User: The target is an RHS repeat-associated core domain-containing protein from Enterobacterales.

Target sequence: MFRYYDPDSGRFTQQDPTGLAGGINLYQYAPNALGWVDPWGLSKTCKDPSKEATKWQGPGNDDYPGIDVYKNRRLKKGTILYALYPNGNQQPSYTVTFPTLLKYCENPLGYHQGLQVKLDPRWPIRIQVRAFYVSQDIDVAYGRAAANKLYGEGGELQFFIPEESRHLLKPGKILNI

Starting minibinder: SILSLLPIDDEVIEEFRSAAQMLAEGKDEDDPSFRKAFQKAMKKAMKQMKKEGMSDETIKENINALFQYLLKKLQ

Predicted complex (target, then binder):
Amino acid sequence: MFRYYDPDSGRFTQQDPTGLAGGINLYQYAPNALGWVDPWGLSKTCKDPSKEATKWQGPGNDDYPGIDVYKNRRLKKGTILYALYPNGNQQPSYTVTFPTLLKYCENPLGYHQGLQVKLDPRWPIRIQVRAFYVSQDIDVAYGRAAANKLYGEGGELQFFIPEESRHLLKPGKILNI
Amino acid sequence: SILSLLPIDDEVIEEFRSAAQMLAEGKDEDDPSFRKAFQKAMKKAMKQMKKEGMSDETIKENINALFQYLLKKLQ
């Protein structure tokens, strides 16, 4: 059985030395983003990524009546994240790490079910994958999709990138799977 | 291939596949020929990924995921 490779020591270990195979140790709990507020409204910072991640959830939304639990996290420069899209160049919003992507790259329906992504019969199942590179430290939301079982069992971990920070994710390669 | 989303050359991906083949054929991970092959591929991959701005932690996560994926495909 392959162990995790540690490039700092040049050794294989019995388990990931970070303790998180999904890369979660790369992220620290971030306080609410205490960005400088432009008094003239010319710029905008996200003060609470977890609140933004759920703002369209709840009893007033027939599509997503359940409210997921997110925690704020600071995402480090040099992190790479992935998302599946139904078409075209999409902005990063809800993203996953490479291990999660690889779990579903031959089962795109499983991706929808694991992340509780609504299936819309007017659009294809999400098969377009795009990589995104975090170009500077940003505050994001981190949590699992669990509150909307009508789309699947859920339970997969994801990062929500607030709209104000999406321009700081450099778009990478696209591949249809 | 899904692995093409990583910023590493196809040659490096094939070097990882060759190393994975050694394990699938019964070598253990302490075998010197496997270790040499894997470390060679890893050195090249880290150089390319760092050039693209990936952090050491992200590189480790993505390479370990890539290698586990290759092992699974070779079962």

All structures and changes in binding here come from a computational model's assessment of predicted interfaces, and none is measured. What does K60L in the binder do?

Reply: K60L is predicted to destabilize the complex greatly. The lysine, in helix 3, rests against target P7, and with leucine the binder has no reliable placement. The target's acidic D6 and D16 lie nearby, so losing the positive charge may matter. The starting design remains the incumbent, the best design so far.

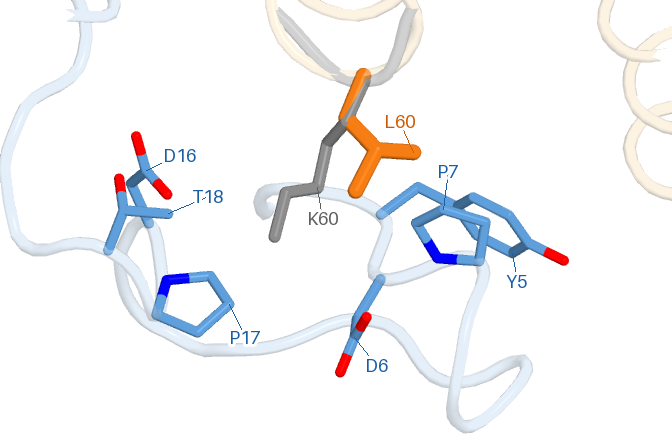
K60L is overlaid on the earlier pose near target D6, P7 and D16, with the old side chain gray, the new one orange and target residues blue. These views use one predicted model apiece and draw its polar contacts as dashes; the text goes by what most predictions agree on, which may be fewer bonds.

User: What about A65L, also in helix 3?

Reply: This variant is far less likely to bind, by the model. Alanine touches target P99, and leucine reaches F98 as well. However, binder L3 leaves target F98, and binder S4 loses its backbone hydrogen bond to target K173. The added bulk may disturb the neighboring N-terminal loop, despite some new contacts there.

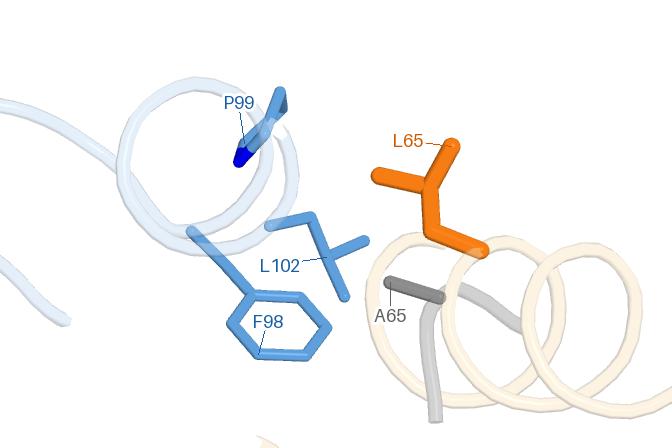
A65L is shown beside target F98, P99 and L102.

User: How does K73T fare?

Reply: The model makes it less likely to bind than the incumbent. Near the end of helix 3, the lysine forms a salt bridge with target E106. Threonine is short and uncharged and keeps no lasting contact with the target, which probably explains the loss.

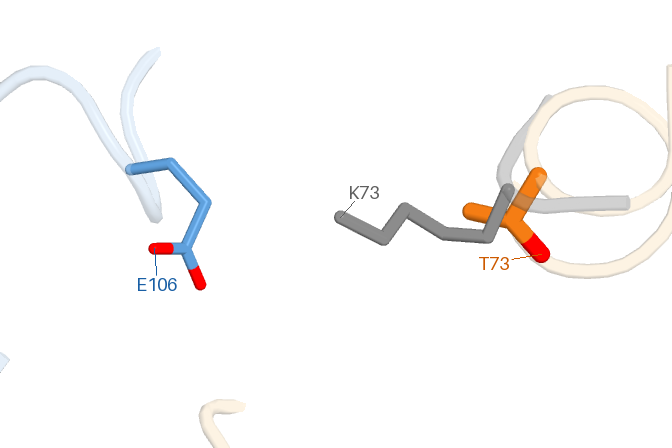
K73T is shown with target E106.

User: And T58Q, near the other end of that helix?

Reply: It is predicted to destabilize the complex. Threonine hydrogen bonds to the backbone of target G78 and lies against T79 and I80, whereas glutamine keeps only T79. Its polar group sits farther from the main chain, perhaps too far to reproduce that close fit.

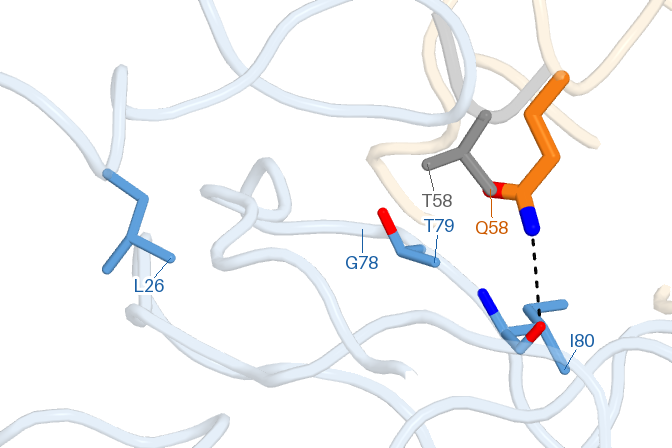
T58Q appears alongside target G78, T79 and I80.

User: What happens with K60Y?

Reply: Binding becomes much less likely, by the model. Tyrosine touches target P7 as lysine does, although binder M42 loses its own contact with that proline. Since leucine also fares badly, hydrophobic contact seems a poor substitute for a flexible, positive side chain here.

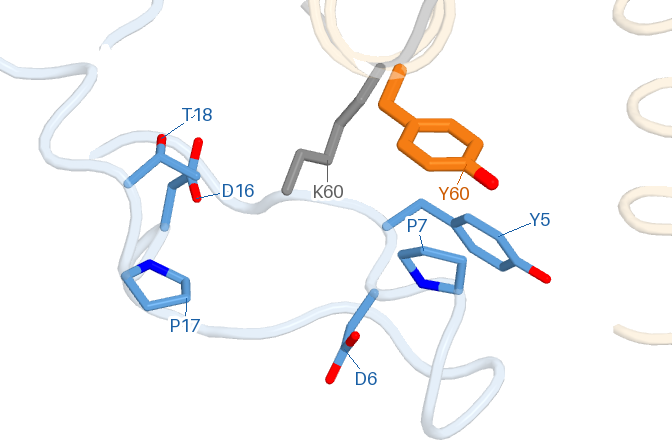
K60Y is shown among target Y5, D6, P7 and D16.

User: What does F38I do in helix 2?

Reply: The prediction is a less stable complex. Phenylalanine sits in an aromatic cluster with target F2, Y5 and F12. With isoleucine the binder shifts, and this position meets target L26 and Y29 instead. Binder F34 leaves target F12, and binder E29 loses its salt bridge to target R3. The flat ring apparently helps hold the original pose.

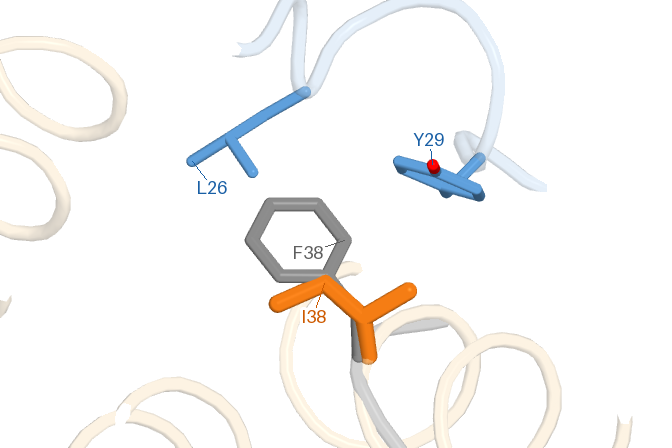
F38I is shown near target L26 and Y29, with the old binder overlaid on the new pose.

User: How about I2M, in the N-terminal loop?

Reply: By the model, I2M is less likely to bind. Both side chains contact target L101, L102 and C105, but methionine trades L175 for I177. Binder L3 and L5 also lose touch with target F98 and I174, respectively. The stiffer, branched isoleucine may seat this loop better on the hydrophobic surface.

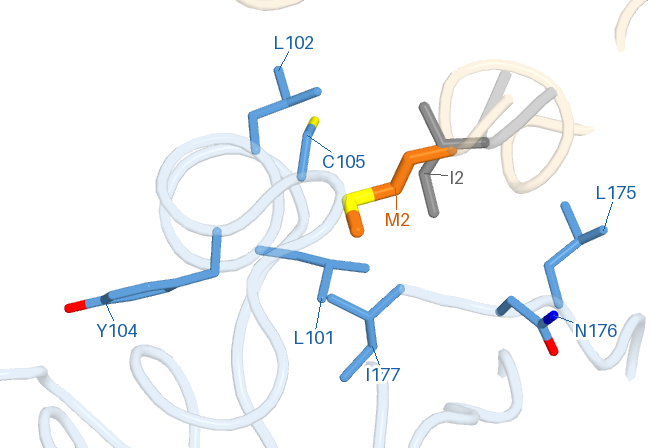
I2M appears with target L101, L102, C105, L175 and I177.

User: What is the effect of A65Y?

Reply: This replacement is predicted to destabilize the complex. Tyrosine keeps alanine's contact with target P99 and adds F98, while the binder's N-terminal contacts rearrange, with I2 leaving target L102 and L3 leaving target F98. As with leucine, a larger residue seems to gain its contact at the expense of its neighbors.

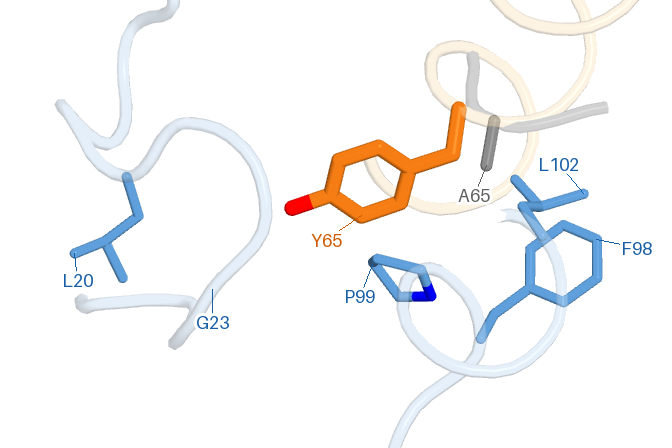
A65Y is shown near target L20, F98, P99 and L102.

User: And L66I, next along helix 3?

Reply: The variant is far less likely to bind, by the model. Leucine only grazes target F98 and L102, and isoleucine grazes F98 alone. Elsewhere, the losses include binder N62's hydrogen bond to target Y82. The direct contacts hardly explain so large an effect. Branching close to the backbone might upset the helix or the binder's internal packing.

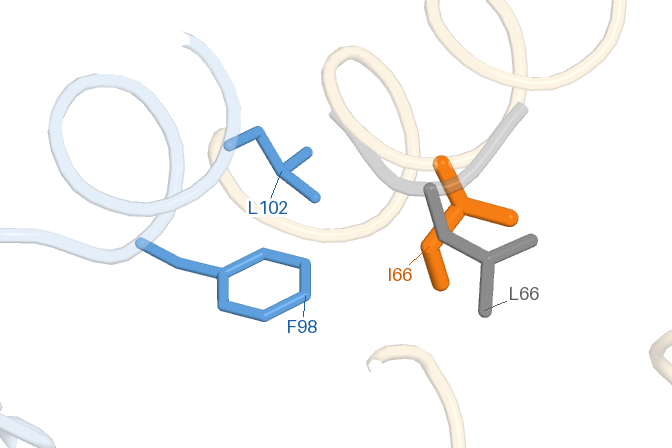
L66I is shown with target F98 and L102.

User: What comes of L6F?

Reply: Strong destabilization is predicted. In the N-terminal loop, leucine lies against target F98, but with phenylalanine the model cannot place the binder with confidence. The larger, rigid ring may not fit, though there are no dependable new contacts to confirm that.

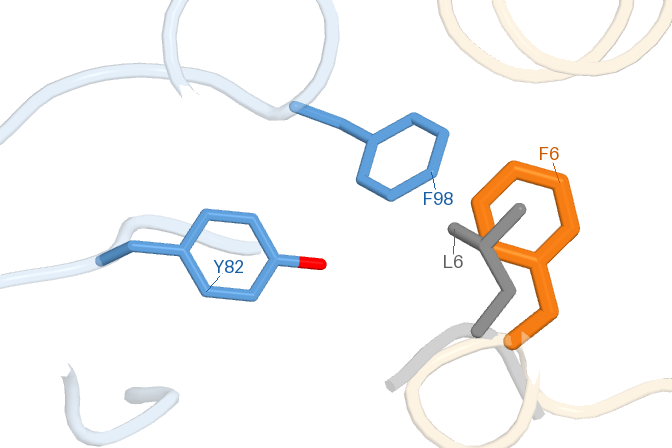
L6F appears beside target Y82 and F98.

User: How does L66Q compare with the incumbent?

Reply: It is much less likely to bind, according to the model. Leucine's light contact with target F98 and L102 gives way to an uncertain pose. Both a polar residue and leucine's own isomer do poorly, suggesting that its shape and hydrophobicity support the structure behind the interface.

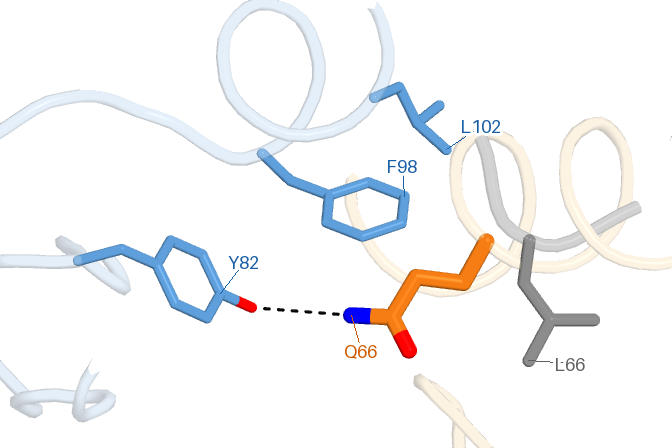
L66Q is shown near target Y82, F98 and L102.

User: What about T58R?

Reply: T58R is predicted to destabilize the complex severely. Threonine fits against target G78, T79 and I80, while arginine yields no trustworthy arrangement. Taken with glutamine, this suggests that long side chains are poorly suited to the site.

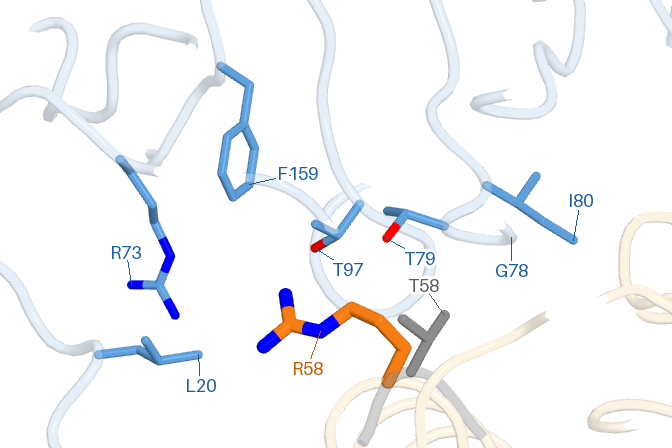
T58R is shown among target R73, G78, T79 and I80.

User: What does M42Y do in helix 2?

Reply: M42Y is predicted to stabilize the complex, and this variant becomes the incumbent. Tyrosine contacts target Y5 and P7, just as methionine does, and binder K60 gains a contact with target Y4. Since the partners at position 42 are unchanged, the benefit may come from a broad, rigid ring fitting better against the target's tyrosine and proline rings.

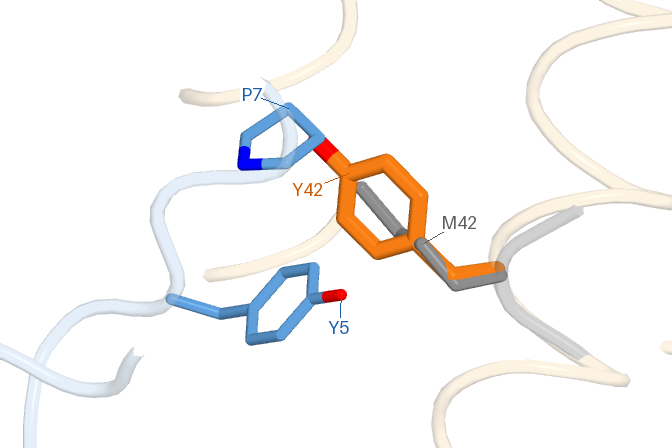
M42Y appears with target Y5 and P7.

User: With M42Y carried forward, what does E29R do?

Reply: It makes binding far less likely, by the model. This loop glutamate forms a salt bridge with target R3 and touches F12. Arginine keeps the F12 contact but brings a positive charge close to R3, probably turning attraction into repulsion. The incumbent keeps E29.

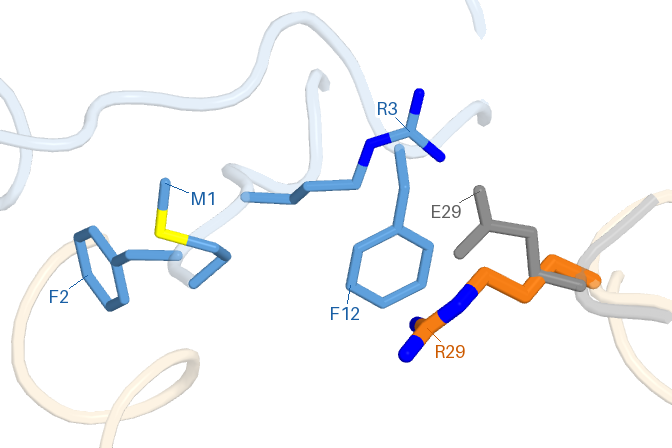
E29R is shown beside target R3 and F12.

User: And S55N, in the loop before helix 3?

Reply: This variant is more likely to bind, by the model, so the incumbent now carries M42Y and S55N. Asparagine retains serine's packing and backbone hydrogen bond with target G78, and adds hydrogen bonds to target T79 and the backbone of K77. Binder T58 loses its bond to target G78, but the amide, which can both donate and accept hydrogen bonds, appears to more than compensate.

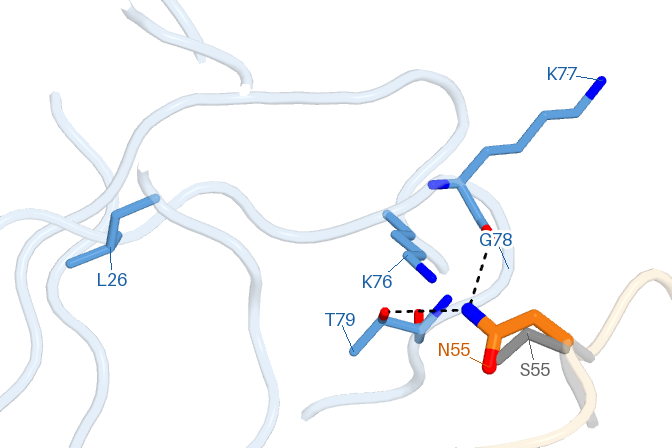
S55N appears alongside target K77, G78 and T79.

User: What does A65L do on this background?

Reply: It is predicted to destabilize the complex relative to the incumbent. Leucine adds target L20 and F98 to alanine's P99 contact. Meanwhile, binder I2 leaves target L102, binder E61 leaves target P99, and binder N62 loses its hydrogen bond to target Y82. Crowding is again a plausible cause, and alanine stays.

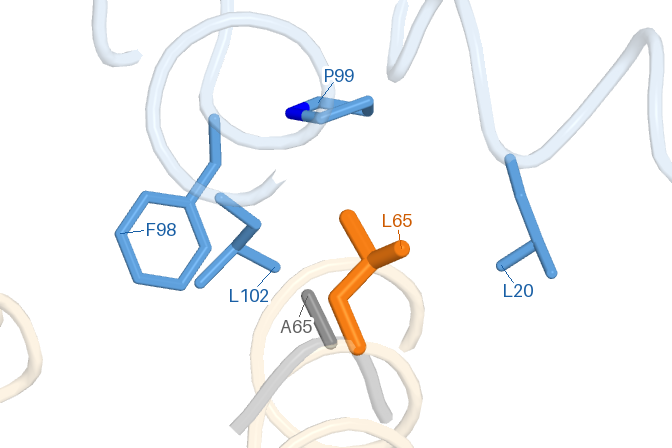
A65L is shown with target L20, F98, P99 and L102.

User: How does N62D fare in helix 3?

Reply: It is about as likely to bind as the incumbent, by the model, and is not carried forward. Aspartate keeps asparagine's contact with target F98 but loses the hydrogen bond to Y82. That bond may contribute little by itself, with the similar size of the two side chains preserving the fit.

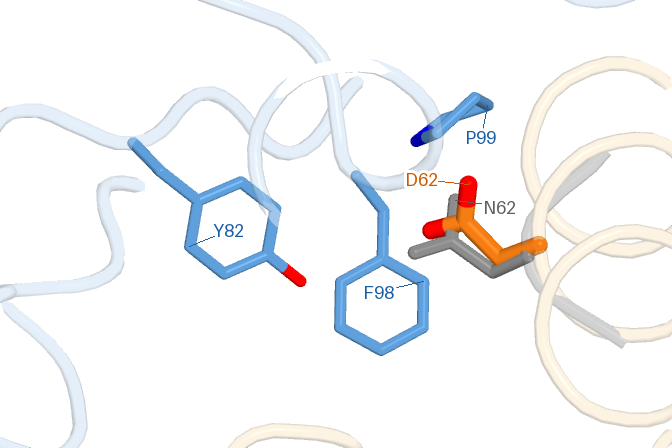
N62D appears near target Y82, F98 and P99.

User: What happens with L6A?

Reply: The model predicts a destabilized complex, so leucine stays. Alanine still touches target F98, but binder L3 loses that contact, binder L5 leaves target V129, and binder N62 no longer bonds to target Y82. A methyl group may be too small to support the loop. Given the phenylalanine result, leucine's intermediate size seems to suit this position.

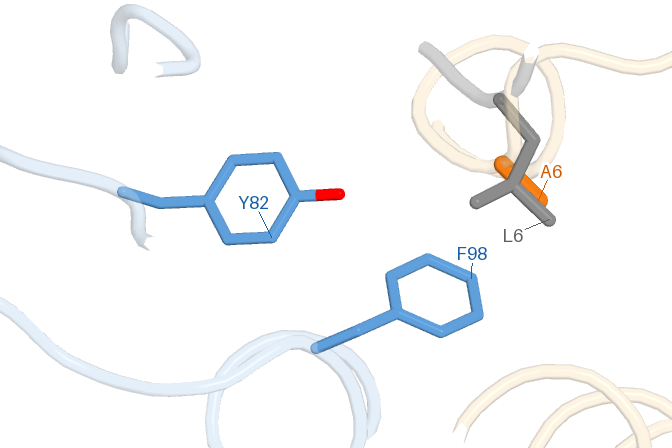
L6A is shown beside target Y82 and F98.

User: Which design is best overall, and what does this target want from a binder?

Reply: The best carries M42Y and S55N and is far more likely to bind than the starting design, by the model, with a confidently predicted interface.

Its sequence is: SILSLLPIDDEVIEEFRSAAQMLAEGKDEDDPSFRKAFQKAYKKAMKQMKKEGMNDETIKENINALFQYLLKKLQ

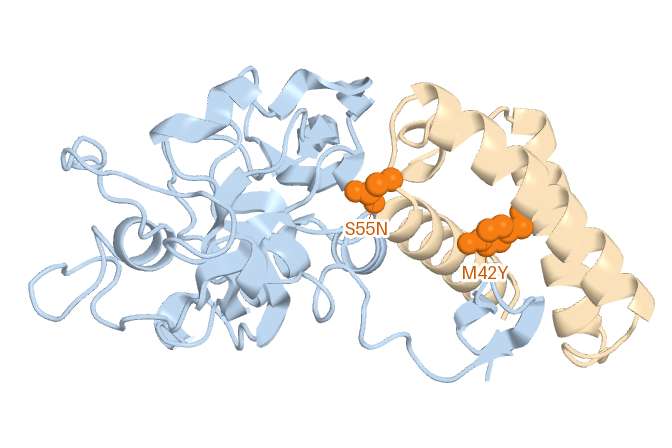
The final complex shows the target in pale blue and the binder in pale orange, with the M42Y and S55N side chains as orange spheres.

The predictions favor aliphatic side chains at binder I2, L3, L5 and L6, covering the hydrophobic surface around target F98, L102 and L175. They favor aromatic rings at binder F34, F38 and Y42 against target Y5, P7 and F12, while binder F67 and L71, which no variant tests, cover target F2. Along target K77 to I80, compact polar residues do best, with asparagine at binder position 55 and threonine at 58.

Complementary charges are favored too. In the final prediction, binder E29 pairs with target R3, binder K60 with target D6 and D16, and binder K73 with target E106. Binder position 62 accepts either asparagine or aspartate.

In the binder, the predictions argue against removing or reversing those paired charges, lengthening T58, enlarging A65, resizing L6, or swapping I2 for methionine or F38 for isoleucine. They also favor keeping L66, however little of the target it touches. An added contact is best judged together with what its neighbors lose.